User: A methionine sits on a strand of my target, primosomal replication protein N from Ectothiorhodospiraceae, in a site that mixes greasy and polar side chains. How does a 72-residue minibinder engage it?

Target: MSDGQTSNRVIFTGVLVDRVSLRESPAGIPIARFALDHQSAQSEAGVPRSQMLRVGVRAAGKALCQGLDRLPAGTPLEVRGYLARSDQREDYKLILCAKRITRLDTTEESHQE

Starting binder: SEEEYEPYESLVQIFLKVIRNGGNVPAFMRFVAKTLDREQKRIFIRVLKKKKKKFPEEAQYFDEFIAYLKEN

Co-folded model of the target and the binder:
């Protein structure tokens, strides 16, 4: 069997920087954009590396976008999805495309594609 | 012409938004403290002490966050 599998799967946590920007595509599909600030400690070849970064997130579709514009800044979120190129002006700039968004300050809200 | 991202100062700005908008300050403090390692907490405490001087109306929240980070 040929191994044709590829992987582009990310699980990412952070706090919402500002209110979610919610728009519609020309086809009427809701598109949400927001940023998360992330902190963690990672191990690289046995050496701890502190990580702090801001990641842009894009979410599309009614189910995924439901209620995102009501999230207050500072809300802790987990996003599961994949990385994509975010902007044609910067070839290596990335955005996280969400497939699942979960609030980490409650046990009840998870949004999926 | 981008603004330079400073992670610890960004957390302070988000913290201020949580306070000013009546958000869940304890939950924010718990999540941030959980995600920072020991060295990051030391740095963030120094940033909080410096920024407290610029935000006297929120000073009690800064003191509370500093105390929480020292315990957790």
């Amino acid at each position: 069997m040929s191994d044709g599998q590829t992987s582009n799967r990310v699980i990412f946590t952070g706090v919402l920087v500002d209110r979610v920007s919610l728009r519609e595509s020309p086809a009427g599909i809701p598109i949400a954009r927001f940023a998360l600030d992330h902190q963690s400690a990672q191990s690289e070849a046995g050496v701890p590396r502190s990580q702090m970064l801001r990641v842009g997130v894009r979410a599309a579709g009614k189910a995924l976008c439901q209620g995102l514009d009501r999230l207050p800044a500072g809300t802790p979120l987990e996003v599961r999805g994949y990385l994509a190129r975010s902007d044609q002006r910067e070839d290596y700039k990335l955005i996280l495309c969400a497939k699942r968004i979960t609030r980490l300050d409650t046990t009840e809200e998870s949004h999926q594609e | 012409s981008e603004e330079e991202y400073e992670p610890y100062e960004s957390l302070v700005q988000i913290f201020l938004k949580v306070i000013r908008n009546g958000g869940n300050v304890p939950a924010f403090m718990r999540f941030v403290a959980k995600t920072l390692d020991r060295e990051q907490k030391r740095i963030f405490i120094r940033v909080l002490k410096k920024k407290k001087k610029k935000f006297p109306e929120e000073a009690q929240y800064f003191d509370e966050f500093i105390a929480y980070l020292k315990e957790n």

Model: The binder's first helix lies against that methionine, target Met52, and runs past target Asp37 to Asp18. Its second helix covers target Val15 and reaches Gln39. All structures and binding effects here are computed, and would need experiments to confirm them.

User: Binder Phe28 rests on target Val15 and Gly74. Predicted gain, loss or no change from F28L?

Model: A large loss, with no reliable bound arrangement. Glycine has no side chain, so its surface may suit a flat ring better than a smaller, branched leucine.

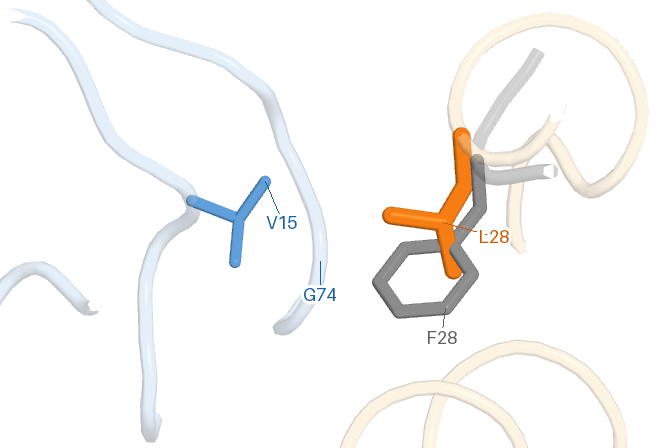
F28L beside target Val15 and Gly74, with the old side chain gray, the new one orange and target residues blue. Only one of the repeated predictions is pictured each time, with dashes for its possible hydrogen bonds; the text follows the consensus of the predictions, so the two can differ.

User: Binder Phe31 lies against target Val15, Pro76 and Leu104. Might the F31Y mutant be expected to bind more poorly?

Model: No; it is predicted to bind better, and becomes the current lead. Tyrosine keeps the same hydrophobic partners. Its hydroxyl may suit the patch's polar edge, though no new contact explains the gain.

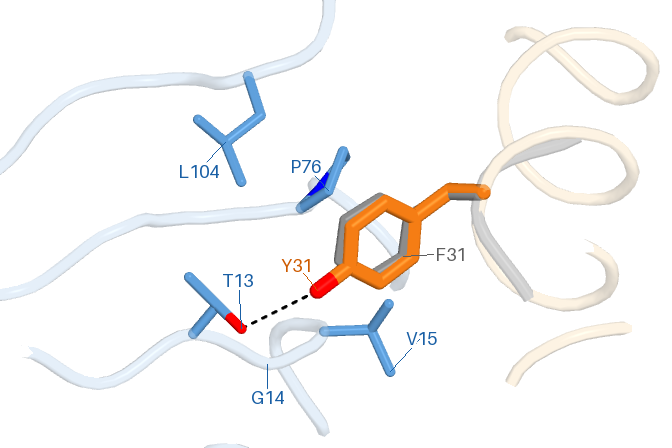
F31Y with target Thr13, Gly14, Val15, Pro76 and Leu104.

User: Binder Ile14 touches target Val17 and Asp37, and Tyr31 covers that hydrophobic patch. What is your best estimate: does I14L/Y31N strengthen, weaken or preserve binding?

Model: Weakens it greatly, by this estimate, leaving the placement uncertain. Asparagine removes the ring and leucine moves the side-chain branch; either could be responsible.

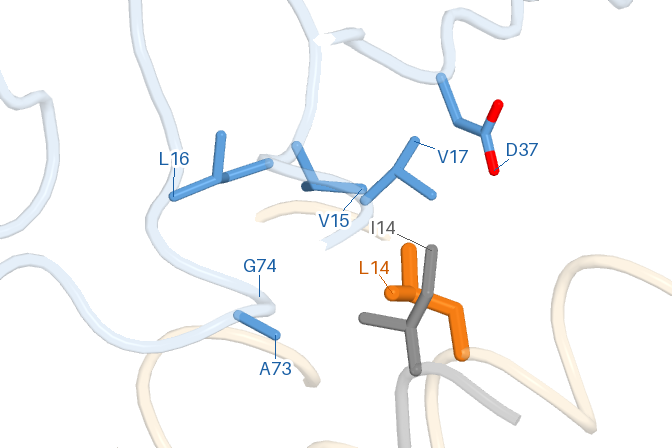
I14L near target Val15, Val17 and Asp37.

User: Binder Gln40 sits against target Ser50 and Met52. Tell me plainly whether Q40E helps or harms predicted binding.

Model: Harms, severely; no convincing complex forms in the model. Glutamate is nearly the same shape, so the likely trouble is a negative charge against uncharged partners, or the loss of the amide's hydrogen-bond donor.

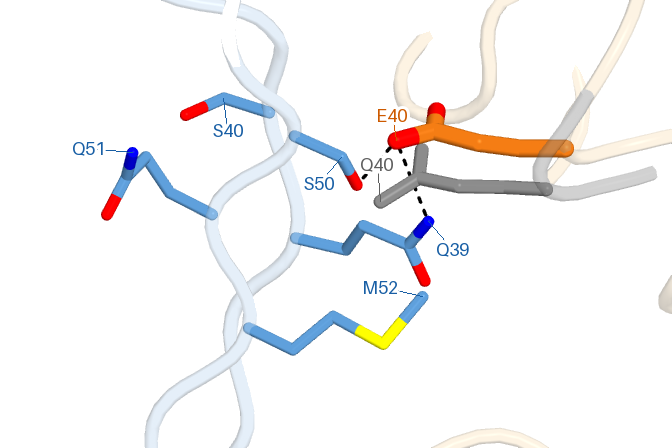
Q40E near target Gln39, Ser50 and Met52.

User: Back to binder Phe28, on target Val15 and Gly74. Is F28Y expected to enhance or reduce affinity?

Model: Expected to reduce it. The ring keeps both partners, and binder Asp37 gains target Ala41, but binder Tyr5 loses target Leu53 and Arg54. Perhaps the hydroxyl fits poorly here and shifts the binder.

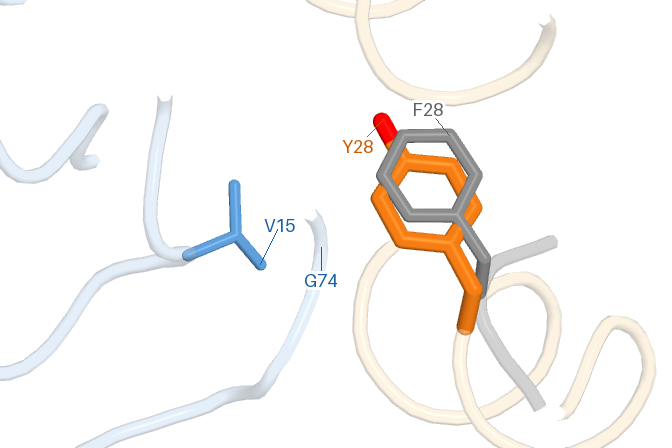
F28Y with target Val15 and Gly74.

User: Binder Gln13 and Asn21 have no lasting target contacts, while Phe28 has those two. Gain, loss or no change from Q13E/N21Q/F28Y?

Model: A predicted loss. Binder Glu13 stays clear of the target, Gln21 only grazes target Arg19 and Ala73, and Tyr28 keeps its partners while Tyr5 slips again. F28Y alone also loses, so this says little about the other substitutions.

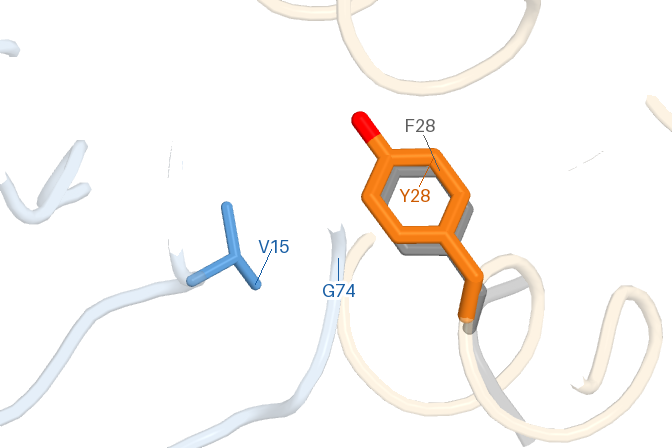
F28Y in the triple mutant, with target Val15 and Gly74.

User: Binder Leu11 and Leu36 both touch target Gln39, and Tyr31 covers target Val15, Pro76 and Leu104. Might L11Q/Y31L/L36K be expected to bind more poorly?

Model: Yes, far poorer binding is expected, with no dependable docking. Two greasy side chains turn polar and a ring disappears, which plausibly strips away packing, but the blame cannot be divided.

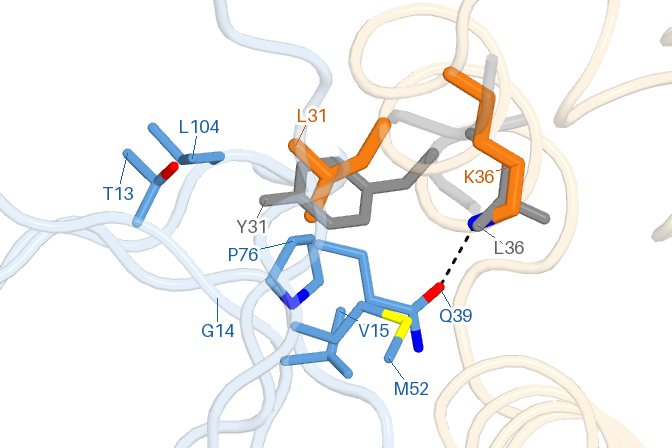
Y31L and L36K near target Val15, Gln39, Met52, Pro76 and Leu104.

User: Binder Lys17 forms a salt bridge with target Asp18, hydrogen-bonds to the target's Val17 backbone and touches its Ala73. Binder Val18 brushes target Ala73 and Gly74; binder Glu71 has no steady partner. Your estimate for K17D/V18I/E71Q?

Model: Much weaker binding, by this estimate, and no trustworthy placement. Putting an acid opposite target Asp18 turns attraction into repulsion, making K17D the main suspect, although it is not isolated.

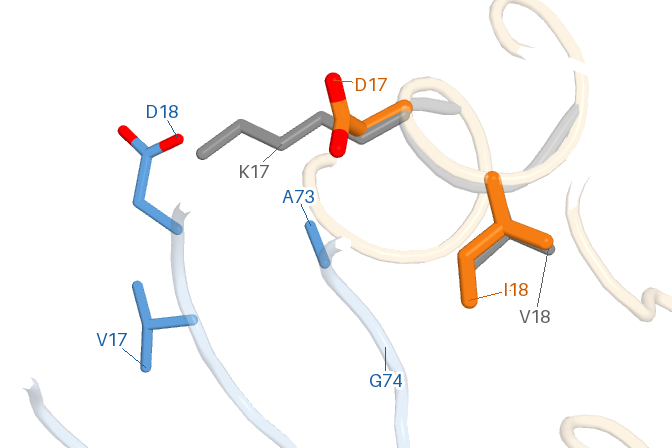
K17D and V18I laid onto the earlier design's pose, near target Val17, Asp18, Ala73 and Gly74.

User: Binder Ser10 hydrogen-bonds to target Asp37 and Arg54, and Gln40 meets target Ser50 and Met52. Does S10T/Q40E help or harm?

Model: Harms badly, in the prediction, and the bound geometry is unresolved. Q40E does that by itself, so threonine's effect cannot be read.

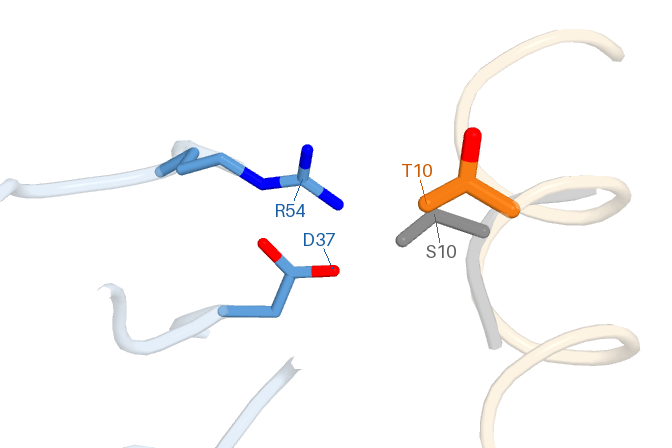
S10T laid onto the earlier design's pose, near target Asp37 and Arg54.

User: Binder Thr35 touches and hydrogen-bonds to target Gln39. Is T35H expected to enhance or reduce affinity?

Model: Expected to reduce it. Histidine still touches Gln39 but loses the hydrogen bond, probably because its bulkier ring places polar atoms differently. Binder Tyr5 also leaves target Leu53 and Arg54. New contacts from binder Leu11, Ile14 and Tyr31 apparently do not compensate.

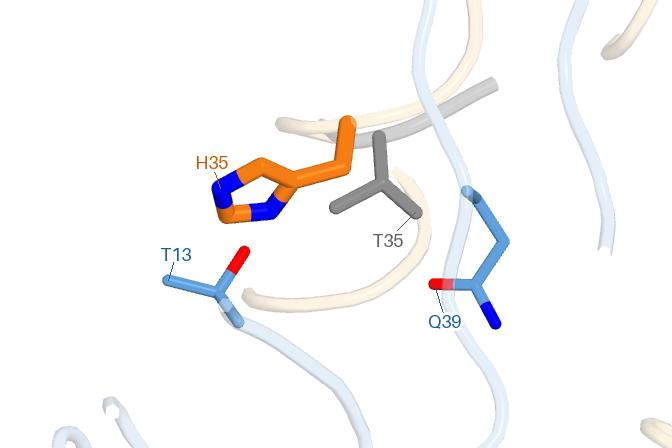
T35H with target Thr13 and Gln39.

User: Binder Ile14 meets target Val17 and Asp37, Thr35 bonds to target Gln39, and Gln40 meets target Ser50 and Met52. Gain, loss or no change from I14T/T35S/Q40E?

Model: A large predicted loss, without a credible complex. Q40E could account for all of it, masking what the two smaller side chains do.

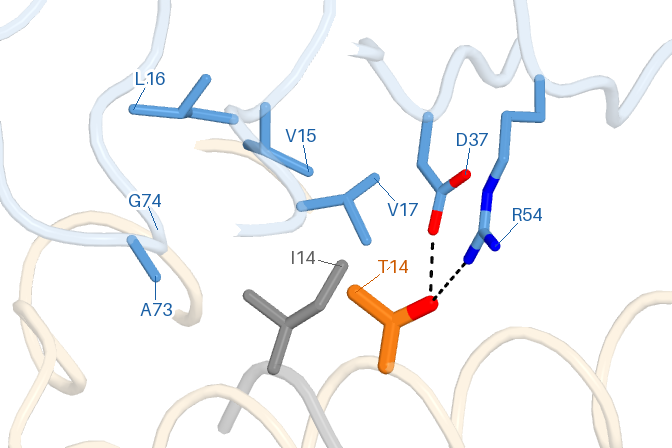
I14T near target Val15, Val17, Asp37 and Arg54.

User: Binder Leu11 leans on target Gln39, and Tyr31 on target Val15, Pro76 and Leu104. Might L11M/Y31T bind more poorly?

Model: Yes, much poorer binding is expected; the model cannot place it reliably. Threonine is probably too short to span the patch. Every mutant so far lacking a ring at binder position 31 fares badly, though each carries other substitutions.

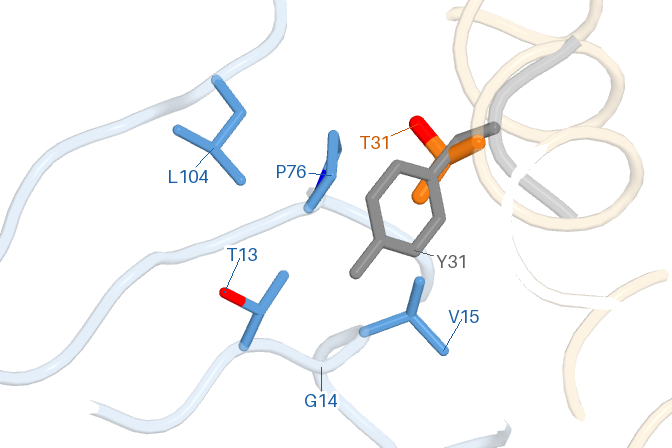
Y31T with target Thr13, Gly14, Val15, Pro76 and Leu104.

User: Binder Ile14 nestles against target Val17 and Asp37. Would you estimate that I14M strengthens, weakens or preserves binding?

Model: Weakens it sharply, by this estimate, with no well-defined binding mode. Methionine is also hydrophobic, so shape seems to matter: a long, flexible chain may not fill the space as compact, branched isoleucine does.

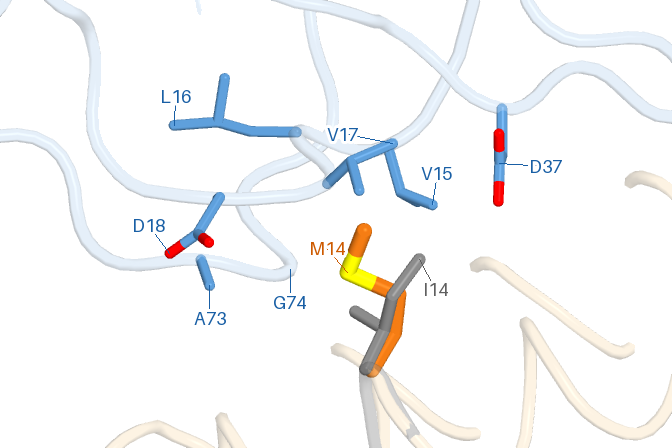
I14M laid onto the earlier design's pose, near target Val15, Val17 and Asp37.

User: Binder Tyr5 touches target Asp37, Met52, Leu53 and Arg54, and bonds to the Leu53 backbone. Binder Val18 skims target Ala73 and Gly74. Plainly, does Y5K/V18W help or harm?

Model: Harms predicted binding. Binder Trp18 reaches target Pro72, Gly74, Thr75 and Asp105, but Lys5 holds nothing steadily. Binder Lys17 loses its backbone hydrogen bond, and Gln40 loses target Met52. Despite other added contacts, the bulky ring may displace the binder, or the missing tyrosine may be the cost.

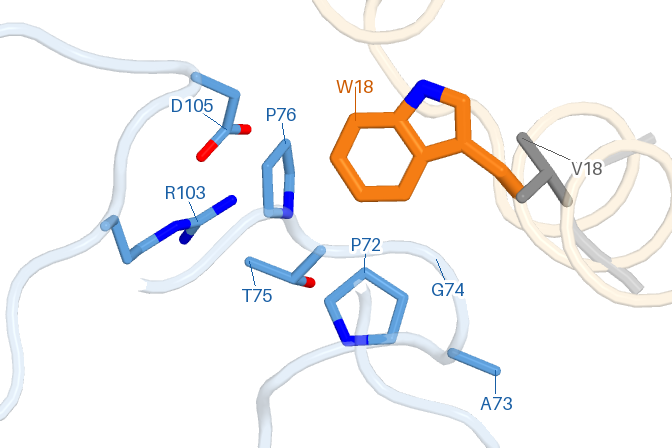
V18W with target Pro72, Gly74, Thr75 and Asp105.

User: Again, binder Ile14 touches target Val17 and Asp37, and Thr35 bonds to target Gln39. Is I14T/T35S expected to enhance or reduce affinity?

Model: Expected to reduce it greatly. Binder Ser35 keeps the bond, whereas Thr14 makes only glancing contact with target Leu16, Val17 and Gly74. Binder Tyr31 gains backbone hydrogen bonds and Tyr5 loses contacts. Poorer filling at position 14 is the likelier cause, consistent with isoleucine's shape mattering.

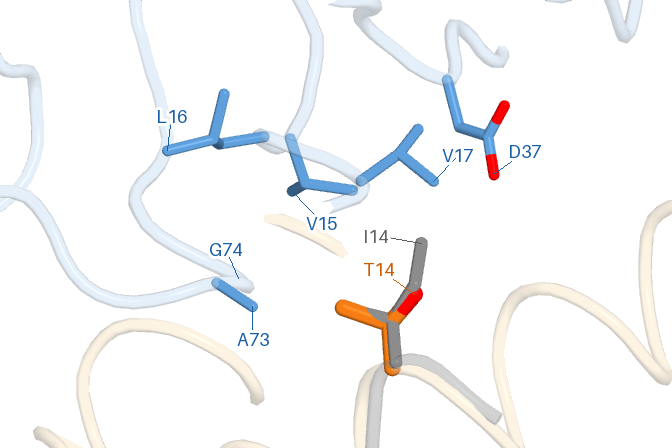
I14T with target Leu16, Val17, Asp37 and Gly74.

User: Binder Gln13 and Val25 have no steady target partners, and Val18 lightly touches target Ala73 and Gly74. Gain, loss or no change from Q13E/V18A/V25R?

Model: A predicted gain, making this the current lead. Binder Glu13 and Arg25 stay off the target, and Ala18 just brushes target Ala73. Elsewhere, binder Ala27 meets target Asp105, Tyr31 touches target Thr13 and bonds to its backbone, and Tyr5 loses its backbone bond. A smaller residue at 18 might let the helices settle, but no substitution can be credited alone.

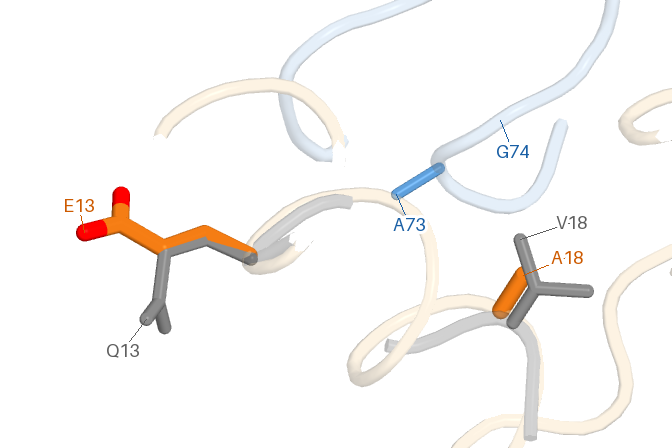
V18A and Q13E, with target Ala73 and Gly74.

User: In that lead, binder Leu11 touches target Gln39, Ile14 target Val17 and Asp37, and Ala27 target Asp105. Might L11F/I14L/A27F bind more poorly?

Model: Yes, far poorer binding is expected, with no secure placement. Two added rings may crowd the interface, and isoleucine's shape is lost too.

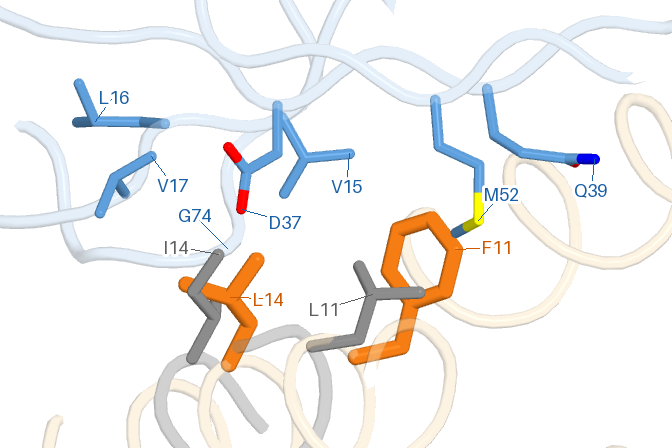
I14L and L11F near target Val17, Asp37, Gln39 and Met52.

User: Binder Leu11 and Leu36 flank target Gln39. What is your best estimate for L11V/L36R?

Model: It weakens binding, by this estimate. Binder Arg36 still touches Gln39, but Val11 merely grazes target Asp37. Binder Thr35 loses Gln39 altogether and Tyr31 loses its bond to the target's Thr13 backbone, despite gains by Tyr5 and Lys17. The leucines may help hold Gln39 in place.

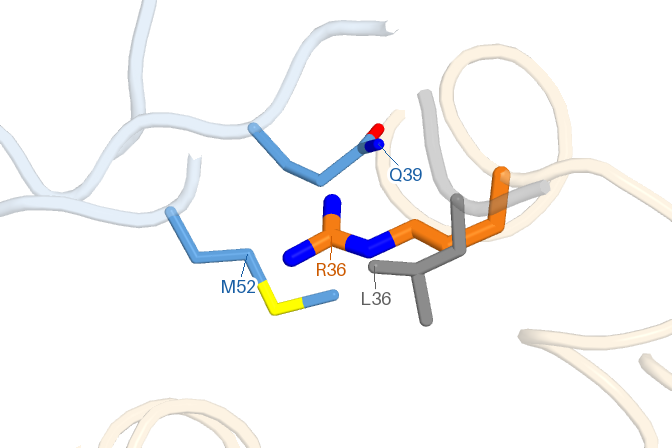
L36R with target Gln39 and Met52.

User: In the current lead, binder Ser10 only brushes target Asp37 and Arg54, and Asn21 brushes target Pro72. Does S10R/N21Q help or harm?

Model: Helps, in the prediction, and it becomes the current lead. The longer binder Gln21 hydrogen-bonds to target Asp18 and the Ala73 backbone, and lies against Arg19. Binder Lys17 gains packing on target Asp18 but loses its backbone bond. Binder Arg10 sits near target Arg54, a like charge, so glutamine's reach is the more plausible benefit, though the pair is not separated.

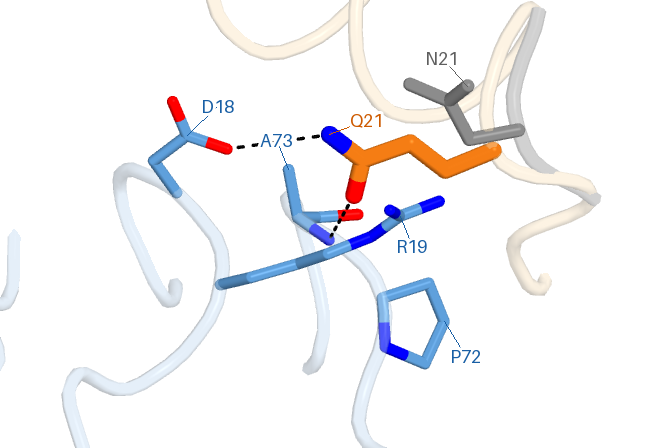
N21Q with target Asp18, Arg19, Pro72 and Ala73.

User: Which design comes out best, and what does this target want?

Model: The best carries S10R/Q13E/V18A/N21Q/V25R/F31Y. It has a confidently modelled interface and is predicted to bind far better than the start.

Final binder: SEEEYEPYERLVEIFLKAIRQGGNRPAFMRYVAKTLDREQKRIFIRVLKKKKKKFPEEAQYFDEFIAYLKEN

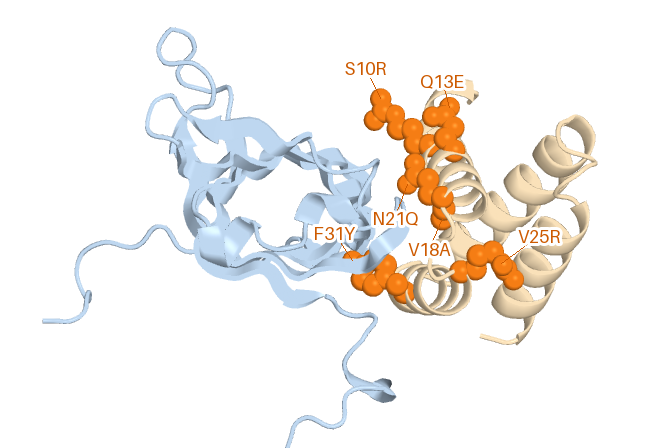
The whole final complex, with the target pale blue, the binder pale orange and side chains that differ from the start as orange spheres.

The predictions favor a closely fitted hydrophobic center around target Val15: isoleucine at binder position 14, phenylalanine at 28 and tyrosine at 31. In the final model, that tyrosine also hydrogen-bonds to the backbone of target Thr13 and Gly14.

Around target Gln39 they favor a small hydrogen-bonding threonine at binder 35 and, less certainly, leucines at 11 and 36. Binder Pro7, Tyr8 and Leu11 cover target Met52, while position 40, beside target Ser50, prefers neutral glutamine. At the other end, binder Lys17 and Gln21 supply a positive charge and hydrogen bonds for target Asp18. Alanine at binder 18 fits, but its benefit, like that of Arg10, Glu13 and Arg25, is not isolated.

The predictions argue against glutamate at binder 40, leucine or tyrosine at 28, histidine at 35 and reshaping Ile14. On evidence from combined substitutions only, they also discourage an acid at 17 or removing the ring at 31.